The target is a LysR-family transcriptional regulator from Vibrio, or possibly one domain of it. Its binding site spans an exposed strand and the neighboring helices and loops, and the starting design, a 67-residue minibinder, lay across it mainly through its first helix and a C-terminal strand. Every structure and outcome here is a computed prediction, with no binding experiment behind it.

Target sequence: MICQKLIDYQLDIGLVEGKTLHPELDSYPFSEDEMCIVVSPKHPLANKSHVTLEDLENSDWILREPGSGTREFFLRTVAPRIEIWHEAFELNTTEAIINSVSANLGLACLSTLATQSAIDDGRLVSISVSLDMKRRFWLLVHKEKYQSPLLERFILFCQQWRSTTSVKNT

Starting binder sequence: SADEEILSLFNKIASILPDMLVNGDGGNKKKKALVEKYIEQAAKVYVKAKGLPPAEVPLYKFKVEVQ

The two are predicted to dock like this:
Amino acid sequence: MICQKLIDYQLDIGLVEGKTLHPELDSYPFSEDEMCIVVSPKHPLANKSHVTLEDLENSDWILREPGSGTREFFLRTVAPRIEIWHEAFELNTTEAIINSVSANLGLACLSTLATQSAIDDGRLVSISVSLDMKRRFWLLVHKEKYQSPLLERFILFCQQWRSTTSVKNT
Amino acid sequence: SADEEILSLFNKIASILPDMLVNGDGGNKKKKALVEKYIEQAAKVYVKAKGLPPAEVPLYKFKVEVQ
Repeated sequence: MICQKLIDYQLDIGLVEGKTLHPELDSYPFSEDEMCIVVSPKHPLANKSHVTLEDLENSDWILREPGSGTREFFLRTVAPRIEIWHEAFELNTTEAIINSVSANLGLACLSTLATQSAIDDGRLVSISVSLDMKRRFWLLVHKEKYQSPLLERFILFCQQWRSTTSVKNT
Repeated sequence: SADEEILSLFNKIASILPDMLVNGDGGNKKKKALVEKYIEQAAKVYVKAKGLPPAEVPLYKFKVEVQ
């Protein structure tokens, strides 16, 4: 596990999808991620301009494996708002989930980083619900482990990296 | 300048890490290799710019993982 590797000095930086509180570790915000709910273009919900949480009742979901931050986000943010839902499949890659949703085998809650190409290609449709679909990535570092000057510069760089979305000149 | 090279390499690393995280381990071996390559390149640029012996490059590499 990343936390144990950091504690044991076997790792310098861990990137995680949720804030981790550990007395020996510092956590730094890295970047923000937008999650979305995706369906097949053939799914009835694909054509609704306003999808309510009630529309999600009795729905079938394709989830990432236990320990995945993607799974955790669904279970903490979306699932509590649905009285009855079902796990149709557990798949351990986002691409396998995208293929299964595109084949209309269930719904998924995935990062827009991973789904935007499939949405642009018409393989998936993103549905809009009235939920806060934002999460944040975090850097974990040991509070006391020696950090070279280069590592210190990288950690500082990452803390500021999220400050702009402007296209950079090359 | 050495500082500009290091920042360019840092930007490449920072751009890859979120993608590796959201996609899981199965598709990320090439991206992990790229991250390790850019870290080593940044260490080499740093060591050279400081006038340090090339044998010290491993002391400036760092290990990053995504979960």

The first mutant combined D3S and K63R. In the binder's first helix, D3 formed a salt bridge with target R153. In its strand, K63 rested against target L11 and made backbone hydrogen bonds with D12 and I13. Judged against the starting design, the predicted hold on the target was neither firmer nor looser. S3 only grazed R153, while R63 kept the backbone bonds and added a salt bridge to target D12 and hydrogen bonds to the backbone of Y9 and Q10, though it neared the like-charged K145. The changes may have cancelled, or each may have mattered little. Neither was kept.

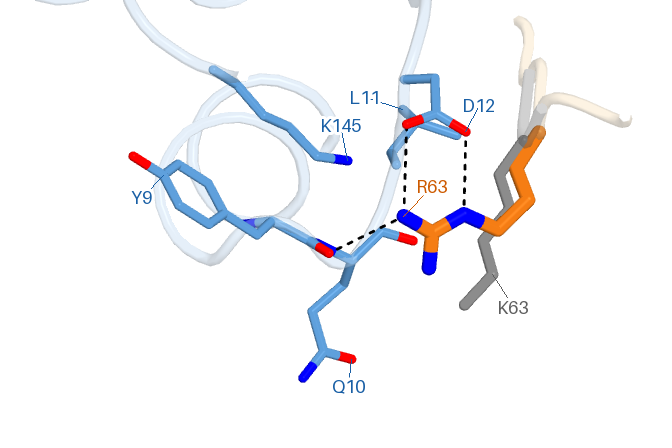
K63R beside target Y9, Q10, L11, D12 and K145, with the old side chain in gray, the new one in orange and target residues in blue. These views use one predicted model apiece and draw its polar contacts as dashes; the text follows the consensus of the predictions, so the two can differ.

P18F changed a proline in the first helix that touched target F30 and F137. The edit appeared favorable to predicted binding, and this mutant became the best design so far. F18 retained both partners and also reached target S31, L113, W161 and S163. Binder L17 and L21 gained hydrophobic contacts too, although L21 left target E17 and V22 left S111. The large ring probably filled an aromatic hollow that proline had only partly occupied. Removing a proline may also have helped the helix, since proline has no backbone NH to donate.

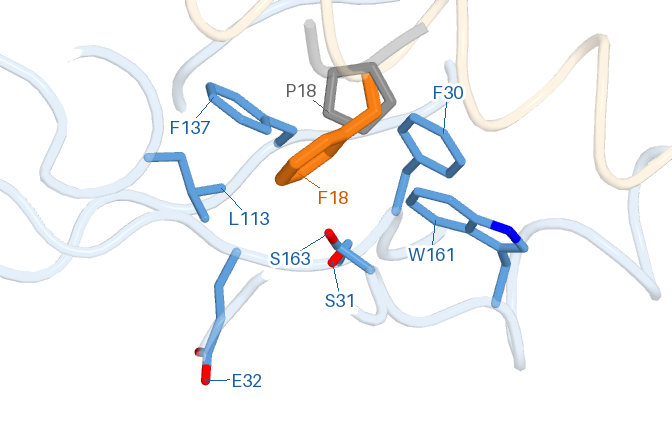
P18F among target F30, S31, L113, F137, W161 and S163.

Y60F removed the hydroxyl from a tyrosine in the binder's third helix, which lay against target S148 and L150. Given this edit, the model expected essentially unaltered binding. F60 touched the same residues along with P149, suggesting that the hydroxyl contributed little. Y60 stayed.

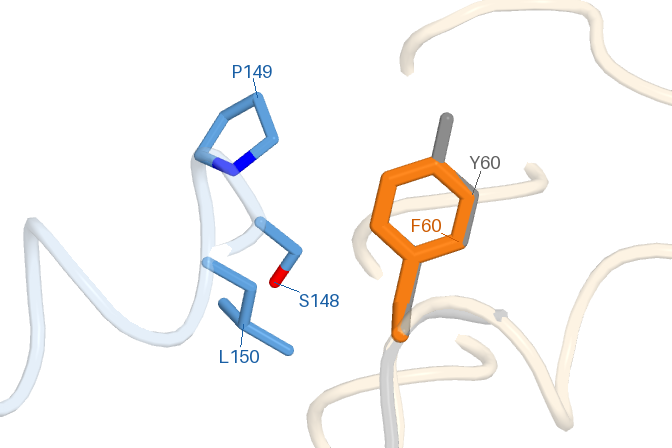
Y60F near target S148, P149 and L150.

V22H replaced a valine late in the first helix, whose side chain met target L113 and F137 and whose backbone hydrogen-bonded to R135. Following this edit, the binder was predicted to bind more weakly, and V22 was retained. H22 formed hydrogen bonds with target D33 and R135 but gave up both hydrophobic contacts, and neighboring binder N23 lost its backbone bond to target R64. The new polar bonds, which must compete with water, probably could not repay the lost packing.

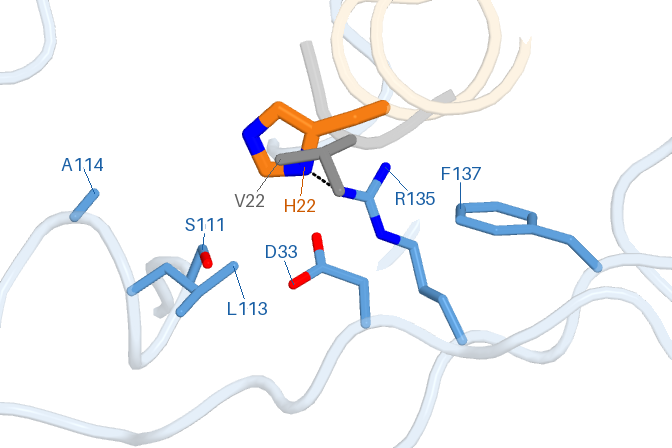
V22H with target D33, L113, R135 and F137.

L59Q altered a leucine in the third helix that only brushed target S148. Compared with the best design so far, the modelled grip was neither tighter nor slacker. Q59 was just as marginal, so the position seemed too peripheral for its polarity to matter. The edit was dropped.

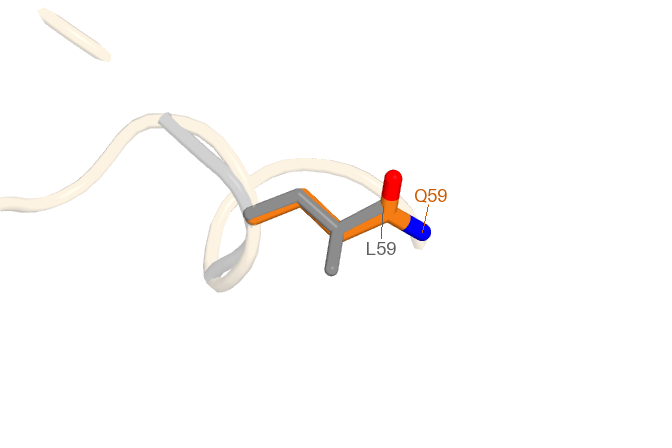
L59Q, with no target residue close enough to be drawn.

K63R then came alone, replacing the lysine that lay against target L11 and bonded through its backbone to D12 and I13. Placed in the best design so far, it seemed inconsequential for predicted binding. Arginine again reached target Y9, Q10 and D12, and again sat near K145. The cost of shedding water, together with that nearby positive charge, may have offset the added bonds. K63 stayed.

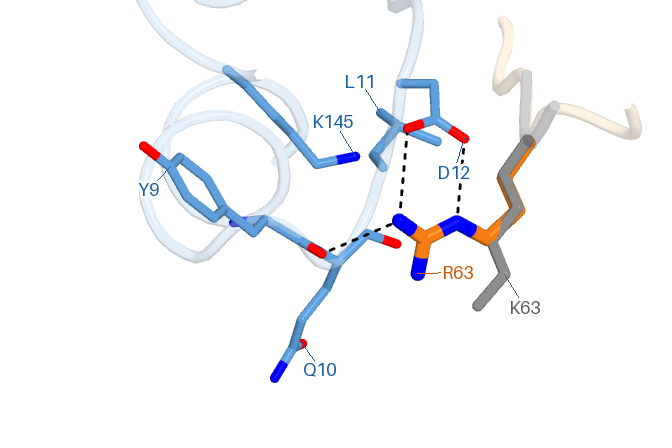
K63R with target Y9, Q10, L11, D12 and K145.

The next mutant paired G24E with V64W. Binder G24, in the loop after the first helix, made a backbone hydrogen bond to target R64, and binder V64, in the strand, touched target I13. With both edits, the expected binding was about the same. E24 hydrogen-bonded to target S68 and T70 and the backbone of G69 and T70, but the bond to R64 was gone. W64, for all its bulk, found no partner beyond I13. The loop may have exchanged one set of bonds for another of similar worth, though the edits were not tested separately. Neither was carried forward.

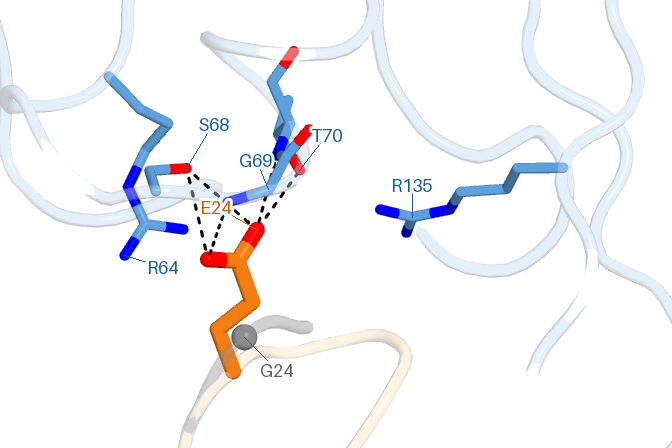
G24E near target R64, S68, G69 and T70.

L59K came with E65A. L59 hardly reached target S148, whereas E65, in the strand, touched target I2, K5 and L11, formed a salt bridge with K5 and paired its backbone with I13 and L15. After these edits, the binder was predicted to bind about as strongly as before. K59 remained peripheral, and A65 lost K5 while keeping the other contacts. This suggested that the salt bridge was dispensable while the strand stayed paired. Both edits were set aside.

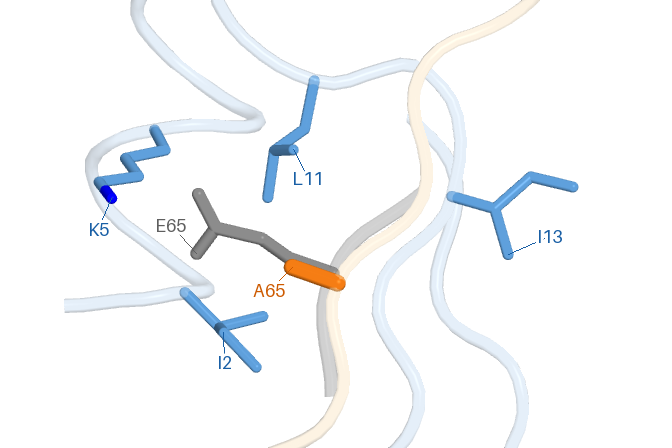
E65A beside target I2, K5, L11 and I13.

I13F enlarged a residue in the binder's first helix that leaned on target F154. Against the best design so far, this mutant's computed hold was no firmer and no looser. F13 still met only F154, which binder A14 now touched as well. The ring apparently found little extra surface to cover, and isoleucine was kept.

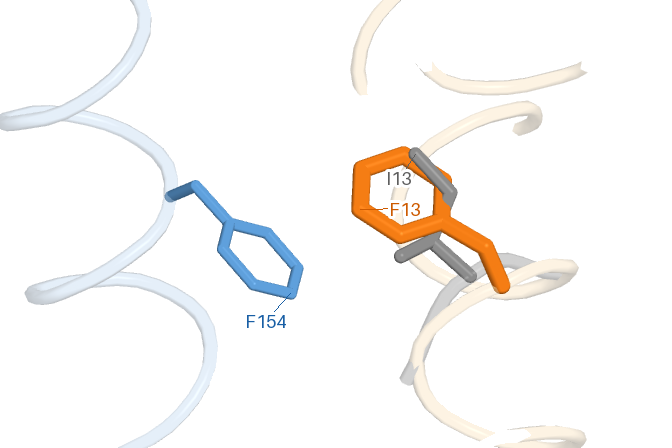
I13F against target F154.

I6N and F62A were made together. I6, in the first helix, skimmed target L150 and R153, while F62, in the loop before the strand, nestled against target D12, I13, L151 and F154. The pair appeared to make little difference to predicted binding and was not kept. N6 stayed marginal, and A62 retained only faint contact with D12 and L151. The contacts do not explain why losing so much aromatic packing was tolerated.

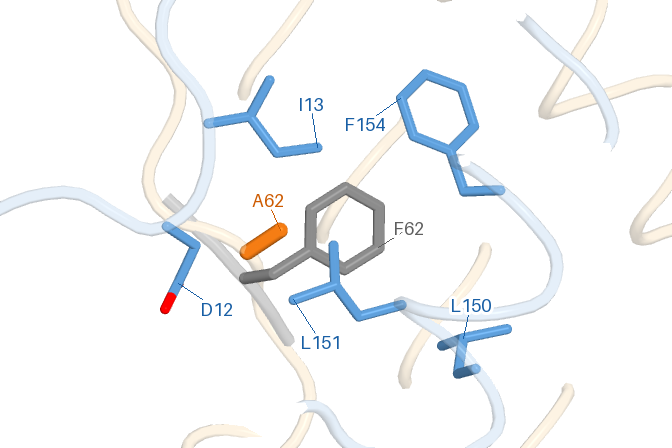
F62A with target D12, I13, L150, L151 and F154.

N23F and G24D changed adjacent residues where the first helix turned into a loop, each of which made a backbone hydrogen bond to target R64. Given these edits, the model expected improved binding, and the mutant became the best design so far. Both backbone bonds survived, and F23 added packing against target T94 and A114. D24 formed a salt bridge with R64 and hydrogen bonds with S68, T70 and the backbone of G69 and T70, despite lying near the like-charged E17.

A carboxylate suits the start of a helix, as at target G69 and T70, where backbone NH groups lack partners. Glutamate had reached that spot in an earlier mutant without a predicted gain, but the shorter aspartate also held R64. That difference, the new phenylalanine, or both could account for the improvement.

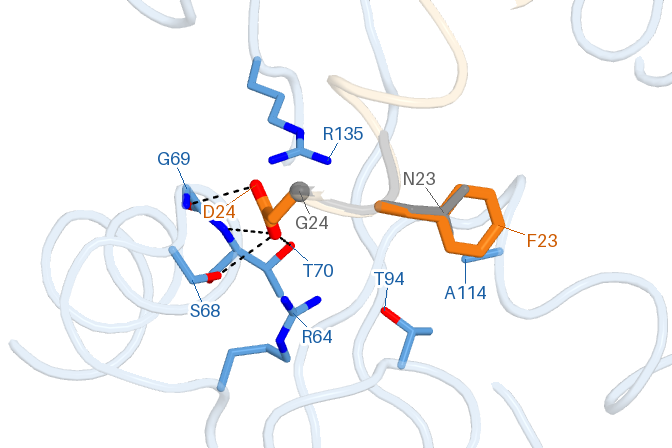
N23F and G24D among target R64, S68, G69, T70, T94 and A114.

V64M lengthened the strand valine that touched target I13. Following the edit, the modelled binding was about as strong as before. M64 extended to target L15 and F154, but the cost of ordering a flexible side chain may have absorbed any benefit. With tryptophan also tolerated, size seemed to matter little here, and V64 remained.

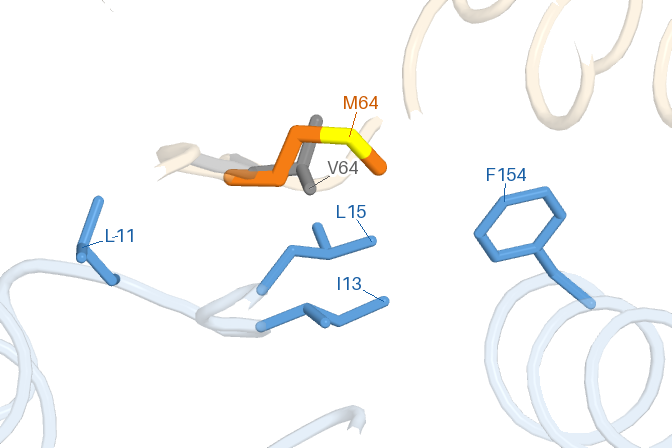
V64M near target L11, I13, L15 and F154.

E65D was combined with Q67H. E65 touched target I2, K5 and L11, with a salt bridge to K5, and the terminal Q67 touched target I2 and V16. Both were paired with the target's strand. Judged against the best design so far, the predicted hold was unchanged. D65 kept the salt bridge, H67 kept V16 but lost I2, and binder D24 packed less against target T70. The intact backbone bonds probably mattered more than these small shifts. Neither edit was adopted.

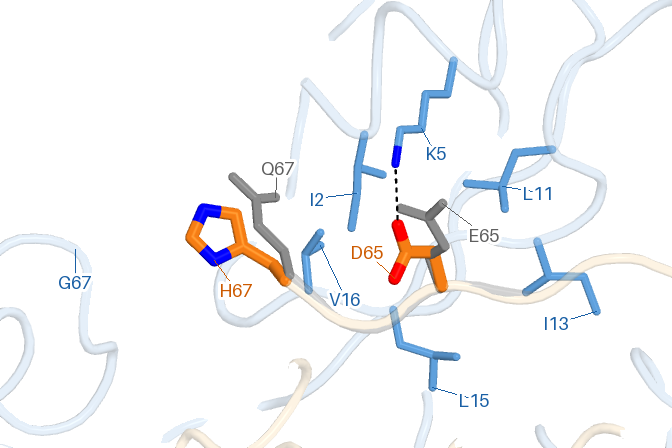
E65D and Q67H with target I2, K5, L11, I13, L15 and V16.

D3S and E65L replaced two acidic residues, which formed salt bridges with target R153 and K5, respectively. In the best design so far, they seemed to have no real bearing on predicted binding. S3 made no lasting contact, while L65 kept the backbone pairing and lay against target I2, K5 and L11. Both bridges were gone, suggesting that neither was essential, although leucine's packing may have compensated. The edits were discarded.

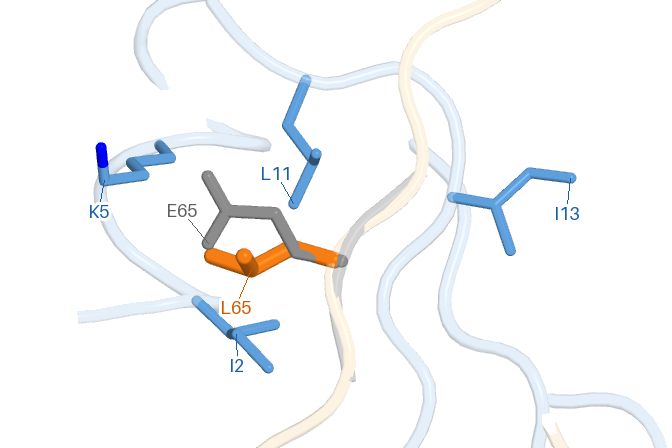
E65L beside target I2, K5, L11 and I13.

Y60N was tried with K63R. Y60 covered target S148, P149 and L150, and K63 had its usual contacts with target L11, D12 and I13. With this pair, the model expected binding to stay much the same. N60 scarcely reached the tyrosine's partners, R63 repeated its earlier interactions, and target L150 gained binder F62 while losing I6. Since K63R alone had been neutral, the ring at position 60 was probably not critical. Neither edit was kept.

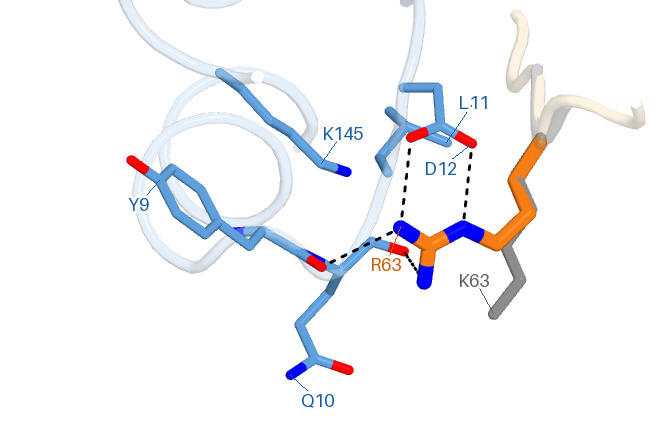
K63R alongside target Y9, Q10, L11, D12 and K145.

V66I added a carbon to the strand valine resting on target L15. Afterward, the binder was predicted to bind as well as it had. I66 touched the same leucine, which binder V64 now also reached, while binder L21 lost target V16. These similar side chains seemed to do the same job, and V66 stayed.

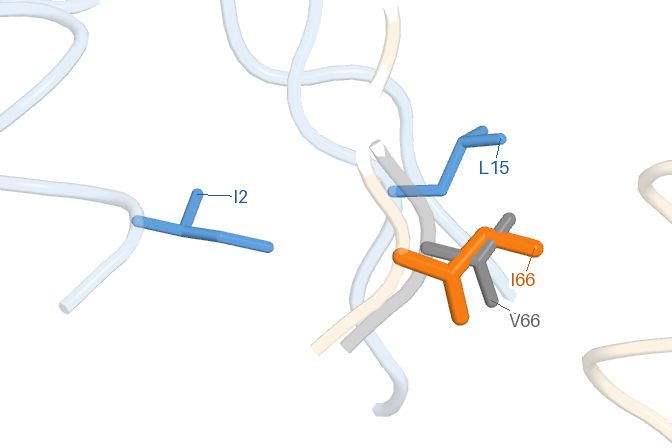
V66I near target I2 and L15.

L17V came with E65R. L17, in the first helix, contacted target L15 and F154, and E65 lay by target I2 and L11 while pairing its charge with K5. Relative to the best design so far, the computed hold was neither stronger nor weaker. V17 kept L15 and traded F154 for F30. R65 placed a positive charge near K5 but preserved the backbone bonds, which may be why the reversal was tolerated. Binder D24 also lost its salt bridge to target R64, a caution against crediting that bridge alone for the earlier gain. Both edits were dropped.

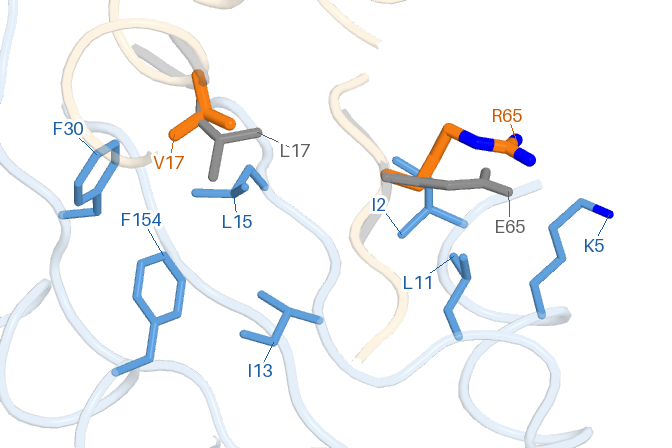
L17V and E65R with target I2, K5, L11, L15, F30 and F154.

L7D put a charge in place of a first-helix leucine that lay against target F157. The edit appeared inconsequential for predicted binding. D7 still touched F157 and gained a salt bridge with target R153, which binder D3 and I6 also engaged further. Polar contact may have made up for the lost hydrophobic character. L7 was retained.

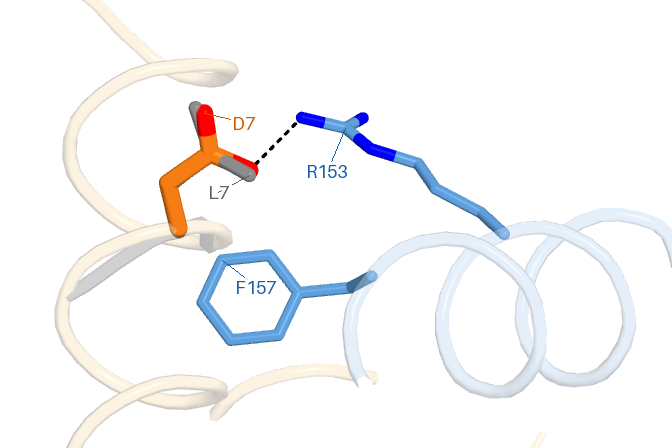
L7D beside target R153 and F157.

V66K replaced the valine on target L15 with a long, charged side chain. Given this edit, the model expected no real change in binding. K66 only grazed target I2 and L15. Binder V64 picked up L15, while L21 lost target V16 and E65 lost I2. As isoleucine had also been neutral, this side chain probably contributed little. The edit was not kept.

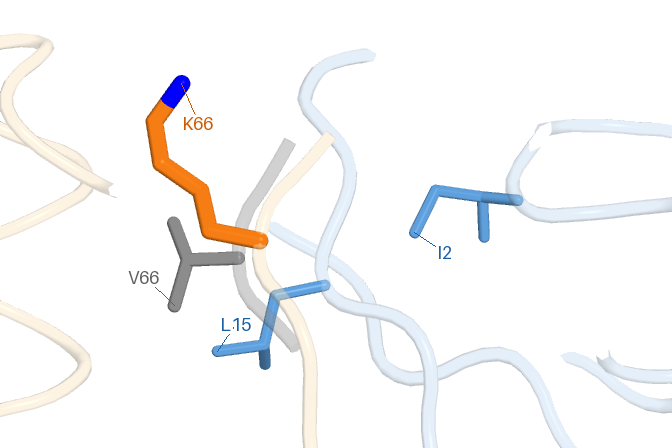
V66K near target I2 and L15.

The best design overall carried P18F, N23F and G24D. Its predicted binding was far better than that of the start, and its interface was modelled with confidence.

Final binder sequence: SADEEILSLFNKIASILFDMLVFDDGGNKKKKALVEKYIEQAAKVYVKAKGLPPAEVPLYKFKVEVQ

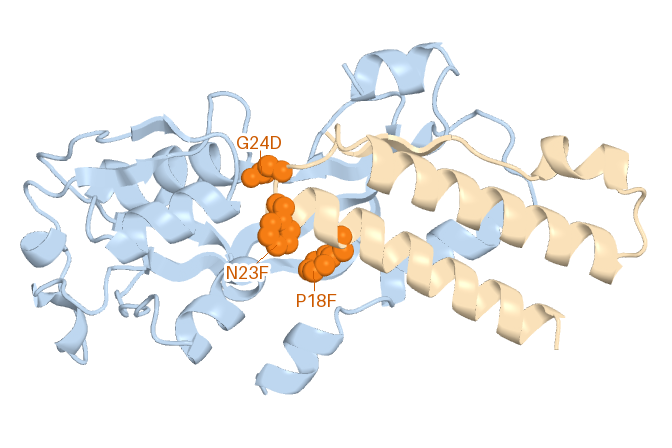
The final complex, with the target in pale blue, the binder in pale orange and the side chains that differ from the start as orange spheres.

For this target, the predictions favor close attention to the far end of the binder's first helix. They favor a large aromatic residue at position 18, among target F30, L113, F137 and W161, and a compact hydrophobic one at 22, against L113 and F137. They also favor phenylalanine at 23, over target T94 and A114, together with aspartate at 24, facing R64 and S68 to T70, although the share due to each is unknown. Binder F10, N11, A14 and L21 lined the interface as well but were never varied.

The binder's strand kept its backbone pairing with target D12, I13 and L15 through varied substitutions at positions 63 to 67, so that pairing looks worth preserving, with considerable freedom in the side chains. The main thing to avoid is trading hydrophobic packing for polar bonds at position 22. Extra bulk at 13 or 64 and changes of charge at 3, 7, 59, 65 or 66 brought no predicted gain in the mutants tried, and neither did the added hydrogen bonds at 63.